Mutating an antibody Fv against a winged helix-turn-helix regulator

This site posed a mixed chemical problem: a binder had to cover aromatic and aliphatic side chains on a largely helical surface while accommodating the histidines and charged groups among them. The target was a winged helix-turn-helix transcriptional regulator from Bacteroidota, and the binder was an antibody Fv.

Target sequence: MAITYEKKLPTVLNNGLGKFFEVISGKWKAFLLFHIHTGVKRPGQLQRIIPEADRRVLDQQLNELLIHGLLHKKIVEQKPLHVEYELTTIGESILPVLCKMNDWGDFYKEENERRSHNEK

Starting design: VH: EVQLVESGGGLVQPGGSLRLSCAASGFTLDSYIMHWVRQAPGKGLEWVASIWADLDVTSYADSVKGRFTISADTSKNTAYLQMNSLRAEDTAVYYCARDSSPYLEQFFGGFGLLYWGQGTLVTVSS VL: DIQMTQSPSSLSASVGDRVTITCRASQSLLNGLAWYQQKPGKAPKLLIYSASKLQSGVPSRFSGSRSGTDFTLTISSLQPEDFATYYCQQMGKDPRVTFGQGTKVEIK

In silico complex, binder last:
Amino acid sequence: MAITYEKKLPTVLNNGLGKFFEVISGKWKAFLLFHIHTGVKRPGQLQRIIPEADRRVLDQQLNELLIHGLLHKKIVEQKPLHVEYELTTIGESILPVLCKMNDWGDFYKEENERRSHNEK
Amino acid sequence: EVQLVESGGGLVQPGGSLRLSCAASGFTLDSYIMHWVRQAPGKGLEWVASIWADLDVTSYADSVKGRFTISADTSKNTAYLQMNSLRAEDTAVYYCARDSSPYLEQFFGGFGLLYWGQGTLVTVSS
Amino acid sequence: DIQMTQSPSSLSASVGDRVTITCRASQSLLNGLAWYQQKPGKAPKLLIYSASKLQSGVPSRFSGSRSGTDFTLTISSLQPEDFATYYCQQMGKDPRVTFGQGTKVEIK
Repeated sequence: MAITYEKKLPTVLNNGLGKFFEVISGKWKAFLLFHIHTGVKRPGQLQRIIPEADRRVLDQQLNELLIHGLLHKKIVEQKPLHVEYELTTIGESILPVLCKMNDWGDFYKEENERRSHNEK
Repeated sequence: EVQLVESGGGLVQPGGSLRLSCAASGFTLDSYIMHWVRQAPGKGLEWVASIWADLDVTSYADSVKGRFTISADTSKNTAYLQMNSLRAEDTAVYYCARDSSPYLEQFFGGFGLLYWGQGTLVTVSS
Repeated sequence: DIQMTQSPSSLSASVGDRVTITCRASQSLLNGLAWYQQKPGKAPKLLIYSASKLQSGVPSRFSGSRSGTDFTLTISSLQPEDFATYYCQQMGKDPRVTFGQGTKVEIK
């Protein structure tokens, strides 16, 4: 008998925004989705472009994206084992949302630079 | 200063092969995606292929997939386009181009082909 | 794959006119859209990236905007040196790149 652990969200988070953050929470998940979409599909390649990430954290976040149905895993070769990730249709659908978040993040970076300059 | 110089164009018969080179200076290839874009006489721009040499990530237009191979030699700071099984419709000026910023410094935008070579003409004719 | 429909295919205008060129994508775009100017016998020149960001050294009479999958390049006051062909471009999945068909701008 398999026991699955399931988090229960508070009622205030049982909505679209709460679900969104459950799915995308993780420092690297947005980066992983973007890079896989643009052709960087192997775990080793993804690690090389995010050298700051702990490999176990990166693997955990990839697995969470799999579990939430944003990625699927493809075995390209068995010997040596060659695995690639690809975005699902659901995984592709989140990218425009992440683009808007990136636009706001760029604005925030510029605002922080202005605030730093003024505080000198 | 960034410069891209294409070479290797010429006249070739249908079914023949040709290798184009794109010598880069003023930057190193490893952090950038390099592109080949062609333009048939009197026609618009058509993307052909791209490479990120450091990761060996490549992509091809459907019209050339299986016939053309993009590669790079980072020790020579040069990208290549090997063109096999050439057809009359491959006749074009071939440009190499580089993005405006290193790939990893961009997220969901900011890409643009800022630097272009002058082009090299490929003519496929009997 | 993403299709880019650029319109018009050509136009004629006078110096000082406001000129508008449109690109429509068949799907939602990732990574924005770029605009290029190309003069005969020359390589394309980047004008606009990320749909609306002006490339350094490009005159401020050029601007870009986006509404959904519709993108617009505007030249607020056409100058004689703006005679050229204009292309839109975006990067899609598996970094496939697509160019619009081009718009030839002729000055009367």

Numbering is sequential along each chain and follows no antibody scheme. All structures and binding effects here were computed, and would need confirming by experiment. Each mutant was made from the working design, the best one so far, and replaced it only if predicted to bind better.

1. Heavy-chain Phe108, which lay against target Phe34, Leu95, Leu98 and Cys99, was mutated to Leu. The predicted interface was worse than that of the working design. Leucine kept target Phe34 and Cys99 and reached Asn102 but lost both leucines, suggesting that it filled this hydrophobic patch less well.

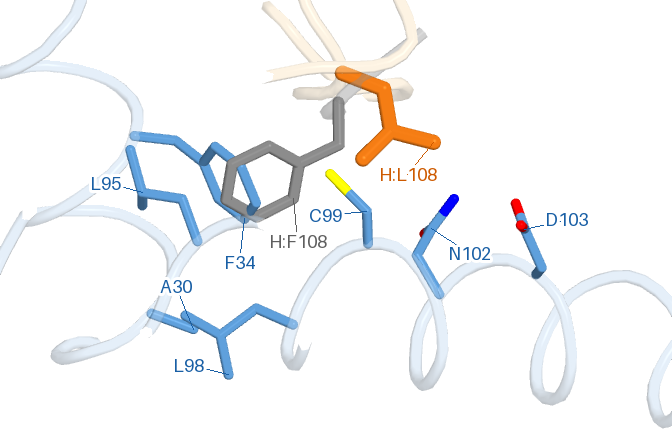
Heavy-chain Phe108 to Leu, with the old side chain gray, the new one orange and target residues, including Phe34, Leu95 and Leu98, blue. In every panel, a dashed line is a polar contact in that particular model; the text follows the consensus of the predictions, so the two can differ.

2. Heavy-chain Phe108 to Leu was combined with heavy-chain Phe111 to Leu and light-chain Asp94 to Ile. Phe111 had no steady contact, whereas Asp94 made a salt bridge to target Lys41 and a backbone hydrogen bond to target His37. This mutant was expected to bind less tightly. It could not be placed reliably, though isoleucine could not have kept the salt bridge.

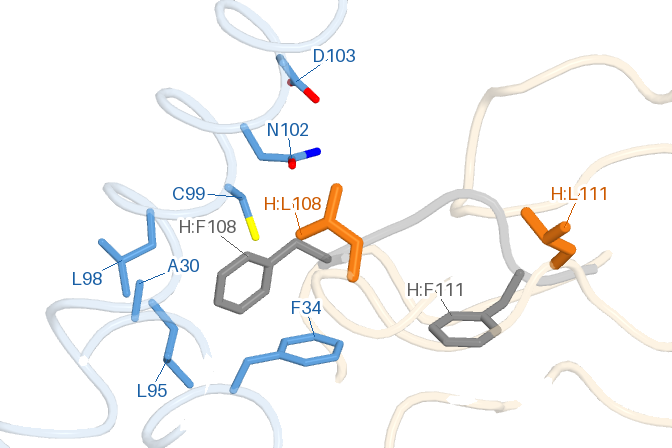
Heavy-chain Phe108 to Leu and Phe111 to Leu, with target Phe34, Leu95 and Cys99.

3. The heavy chain took Asp54 to Pro, Tyr103 to Asn and Phe107 to Ile. Asp54 had a backbone hydrogen bond with target Arg48, Tyr103 hydrogen-bonded to target His35 and Thr38, and Phe107 covered target Phe31, Phe34 and Asn102. The computed verdict was strongly unfavorable. No dependable pose emerged; losing two contacting rings at once was a plausible cause.

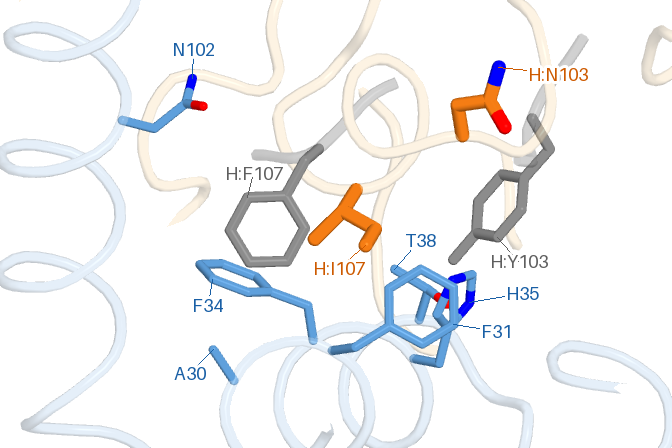
Heavy-chain Phe107 to Ile and Tyr103 to Asn, with target Phe31, Phe34, His35 and Thr38.

4. Heavy-chain Phe107 to Leu and Phe111 to Tyr came with light-chain Leu30 to Tyr, at a position touching target Leu95. The mutant was predicted to engage the target less strongly. Tyr30 added target Pro96 and Cys99, and Leu107 still met both target phenylalanines, but the pose shifted and heavy-chain Tyr103 lost both hydrogen bonds. That loss may have outweighed the gains.

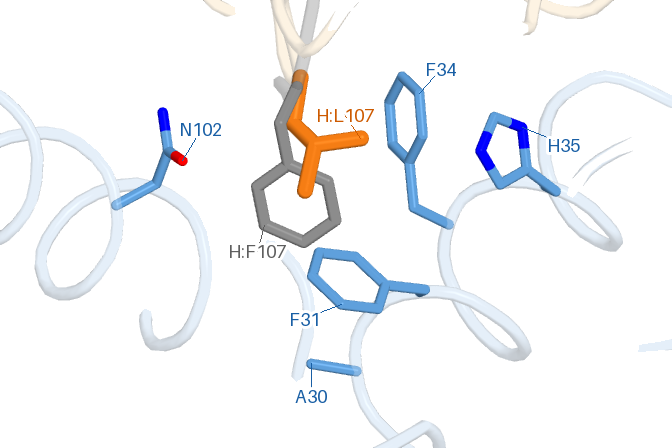
Heavy-chain Phe107 to Leu, with target Phe31, Phe34 and Asn102.

5. Heavy-chain Leu55 went to His, and heavy-chain Phe107 and Phe108 both to Trp. Leu55 had rested on target Val40, Arg48 and Ile49. The modelled hold on the target was much weaker. With no reliable structure, crowding by two adjacent indoles remained only a guess.

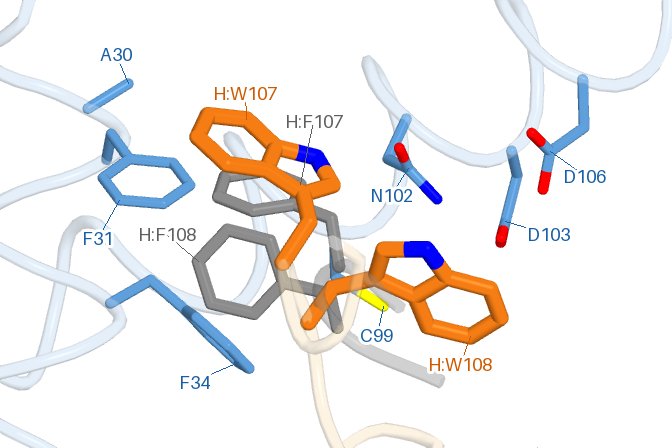
Heavy-chain Phe107 to Trp and Phe108 to Trp, with target Phe31, Phe34 and Cys99.

6. Heavy-chain Leu55 to Phe, heavy-chain Tyr103 to Phe and light-chain Asp94 to Ser altered residues that touched target Val40, His35 and Lys41, respectively. The result was predicted to be a far looser binder. Its pose was uncertain, but removing both a hydrogen-bonding hydroxyl and a paired charge probably contributed.

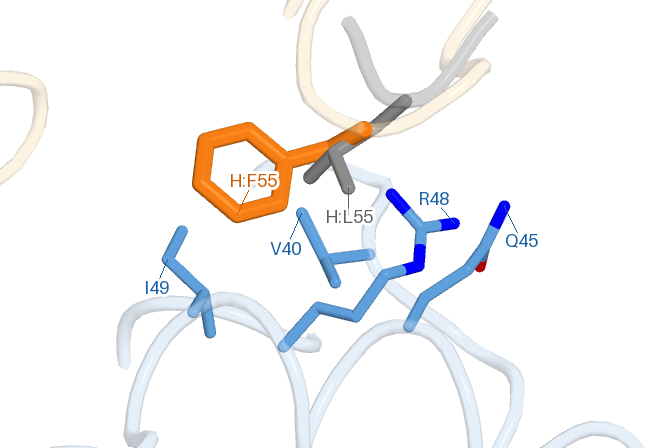
Heavy-chain Leu55 to Phe, with target Val40, Gln45, Arg48 and Ile49.

7. Light-chain Asn31, which only grazed target Cys99, was mutated to Asp. The computed interface was far worse than that of the working design. No trustworthy pose resulted, and so marginal a contact did not explain the drop. The new carboxylate may have been repelled by target Asp103, one helical turn beyond Cys99.

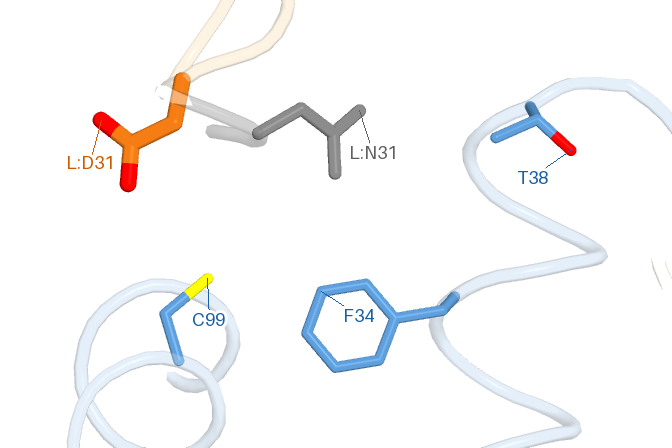
Light-chain Asn31 to Asp, with target Phe34, Thr38 and Cys99.

8. Heavy-chain Phe107 to Gln replaced the residue that lay on target Phe31 and Phe34 and made a backbone hydrogen bond with target Asn102. The mutant was expected to bind less tightly. Glutamine kept only target Phe31, and heavy-chain Tyr103 lost its bond to target His35. A polar amide was presumably a poor partner for two aromatic rings.

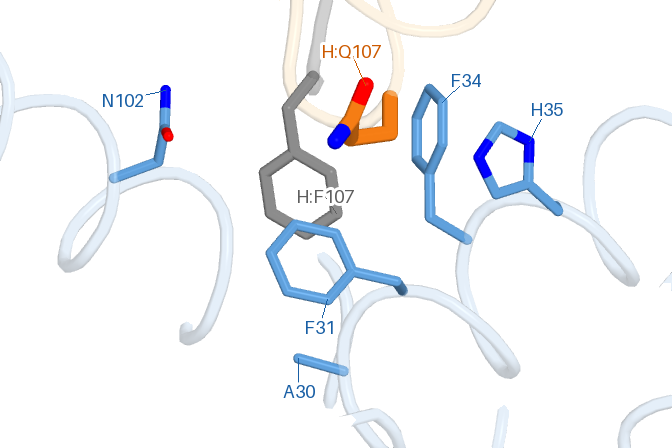
Heavy-chain Phe107 to Gln, with target Phe31, Phe34 and Asn102.

9. Heavy-chain Phe108 to Tyr added a hydroxyl to the ring lying against target Phe34, Leu95, Leu98 and Cys99. The predicted effect on binding was unfavorable. The mutant had no well-defined pose, but burying a hydroxyl among nonpolar groups would likely have been costly.

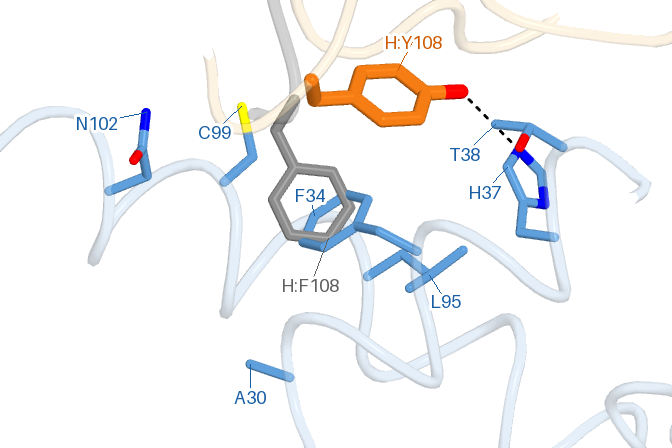
Heavy-chain Phe108 to Tyr, with target Phe34, Leu95 and Cys99.

10. The heavy chain took Leu55 to Met, Phe108 to Trp and Phe111 to Tyr; the first two positions had covered the patches around target Ile49 and Phe34. The modelled hold was weaker. The complex was too uncertain to interpret, and no one mutation could be blamed.

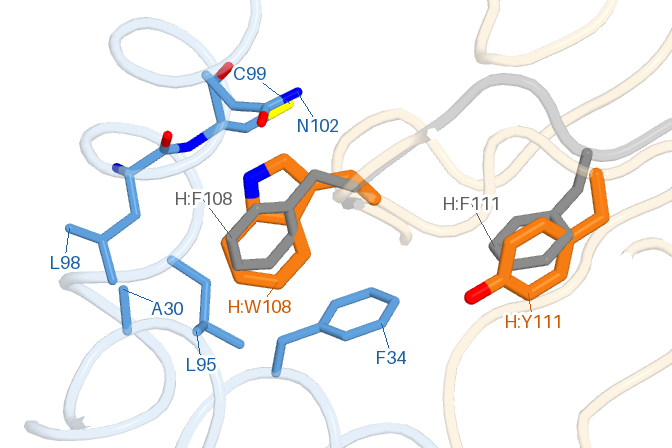
Heavy-chain Phe108 to Trp and Phe111 to Tyr, with target Phe34, Leu95 and Leu98.

11. Light-chain Pro95, which rested on target Thr38, was mutated to Leu. This was predicted to be a tighter binder, and it became the working design. Leucine kept the contact and added a backbone-to-backbone hydrogen bond with target Thr38, although heavy-chain Leu104 lost target Ile49. Proline lacks an amide hydrogen, so supplying one probably explained the gain.

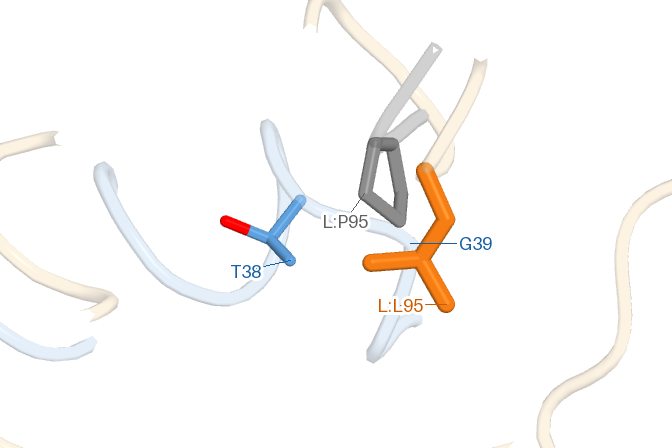
Light-chain Pro95 to Leu, with target Thr38 and Gly39.

12. Heavy-chain Asp56 to Ile accompanied light-chain Leu30 to Glu and Gly92 to Ser. Asp56 and Gly92 only brushed target Gln45 and His37, respectively, but Leu30 by now covered target Phe34, His37, Leu95, Pro96 and Cys99. The predicted interface was far worse. There was no reliable pose; a charge on that mostly nonpolar surface was the likeliest cause, though it was not tested alone.

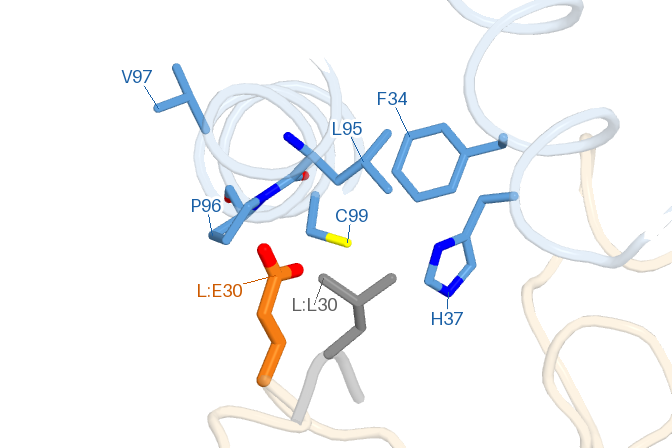
Light-chain Leu30 to Glu, overlaid on the earlier design's pose, with target Phe34, His37 and Leu95.

13. Light-chain Asp94, the partner of target Lys41 and His37, was mutated to Ser on its own. The mutant was expected to bind less tightly. Serine preserved the backbone bond to target His37 but lost the salt bridge, which pointed to the charge as the useful feature.

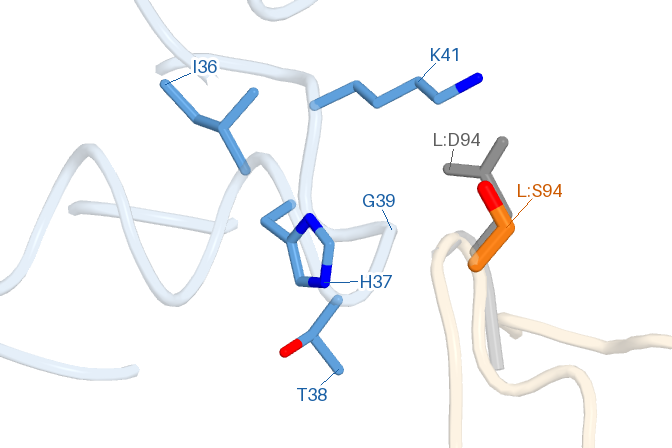
Light-chain Asp94 to Ser, with target His37 and Lys41.

14. Heavy-chain Phe108, which in this working design touched target Phe34 and Asn102, was mutated to Thr. The computed verdict was about neutral, and Phe stayed. Threonine merely skimmed target Asn102 and Asp106. The ring had already lost contact with target Leu95 and Leu98, so there was perhaps less to lose than in the starting design.

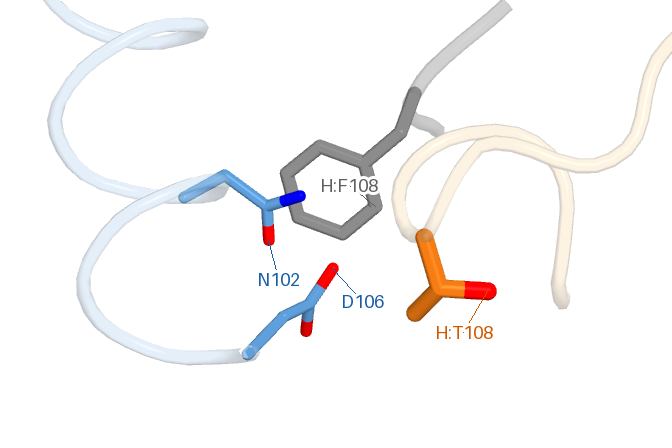
Heavy-chain Phe108 to Thr, with the earlier binder overlaid on the new pose, beside target Asn102 and Asp106.

15. Heavy-chain Phe108 to Lys put a charge at the same position, beside target Phe34 and Asn102. The mutant was predicted to engage the target about as strongly as the working design, and was not kept. Lysine scarcely reached target Asn102, so it probably escaped burial. Light-chain Asp94 gained a backbone bond with target Thr38, possibly offsetting a lost salt bridge between light-chain Lys93 and target Glu92.

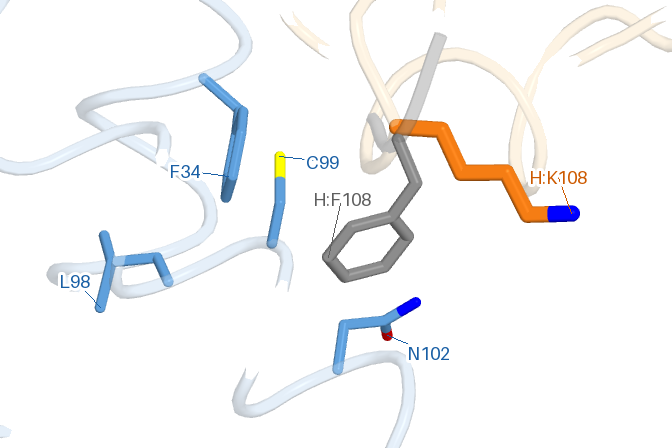
Heavy-chain Phe108 to Lys, with target Phe34, Cys99 and Asn102.

16. Heavy-chain Val57 to Ile and Leu104 to Pro were combined with light-chain Leu30 to Trp. The old residues touched target Gly39, Phe31 and the patch around Phe34, respectively. The modelled hold was stronger, and all three were carried forward. Ile57 met target Val40 and Gln45, Pro104 spanned target Phe31 and Ile49, and Trp30 lay on target Phe34, His37 and Cys99, hydrogen-bonding to the histidine. Better nonpolar packing probably helped, but the credit could not be divided.

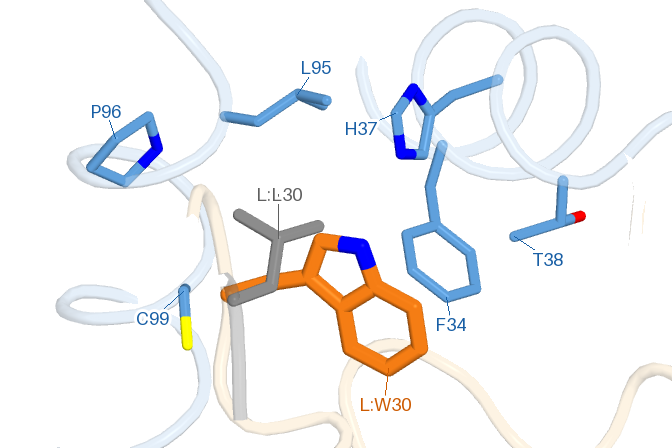
Light-chain Leu30 to Trp, with target Phe34, His37 and Cys99.

17. Heavy-chain Trp52, which leaned on target Val40 and Ile49, was mutated to Ile. The mutant was predicted to be a far tighter binder and became the working design. Isoleucine made no steady target contact, and heavy-chain Leu55 lost target Val40 and Arg48. Target His35, however, gained packing from heavy-chain Pro104 and a backbone hydrogen bond with heavy-chain Gln106. The benefit seemed indirect: removing the bulky indole may have let CDR-H3 settle closer.

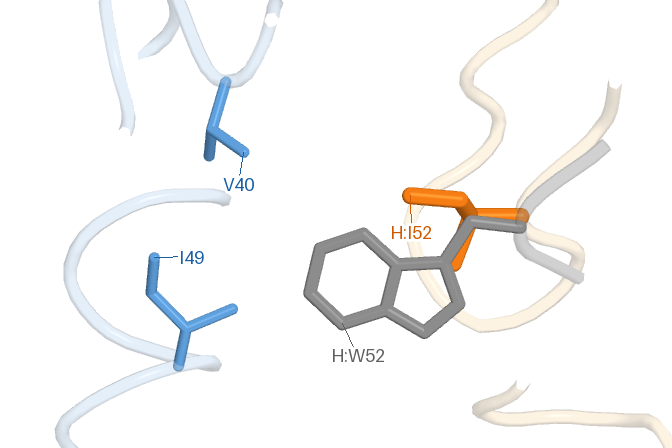
Heavy-chain Trp52 to Ile, with target Val40 and Ile49.

That last mutant was the best design overall, with a confidently modelled interface and predicted binding far better than at the start. It carried heavy-chain Trp52 to Ile, Val57 to Ile and Leu104 to Pro, and light-chain Leu30 to Trp and Pro95 to Leu.

Final design: VH: EVQLVESGGGLVQPGGSLRLSCAASGFTLDSYIMHWVRQAPGKGLEWVASIIADLDITSYADSVKGRFTISADTSKNTAYLQMNSLRAEDTAVYYCARDSSPYPEQFFGGFGLLYWGQGTLVTVSS VL: DIQMTQSPSSLSASVGDRVTITCRASQSLWNGLAWYQQKPGKAPKLLIYSASKLQSGVPSRFSGSRSGTDFTLTISSLQPEDFATYYCQQMGKDLRVTFGQGTKVEIK

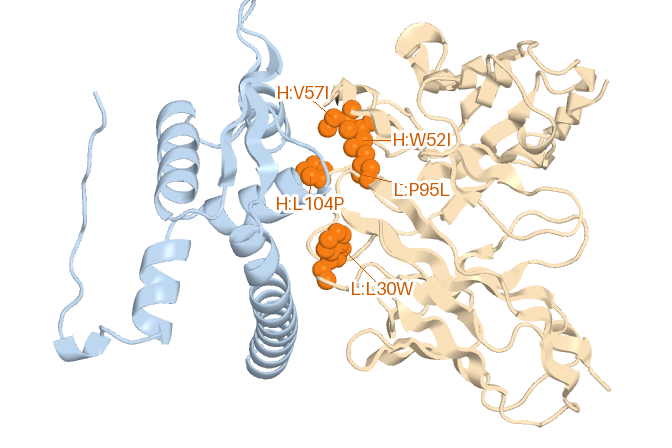
The final complex, with the target pale blue, the binder pale orange and side chains that differ from the start as orange spheres.

The predictions favored a nonpolar core around target Phe31 and Phe34, covered by heavy-chain Phe107 and Phe108 and a large hydrophobic residue at light-chain 30. Phe108 seemed to matter when it also reached target Leu95 and Leu98, and was replaceable when it did not. Toward target Val40 and Ile49, the favored design had aliphatic side chains at heavy-chain 55, 57 and 104, none tested alone, and less bulk at heavy-chain 52.

Around that core, the predictions favored specific polar partners: heavy-chain Tyr103 for target His35 and Thr38, light-chain Asp94 for target Lys41, a free backbone amide at light-chain 95, and neutral light-chain Asn31, which finally hydrogen-bonded to target Asp103. They argued against an acid at light-chain 31 and probably 30, a polar side chain at heavy-chain 107, and removing the charge at light-chain 94.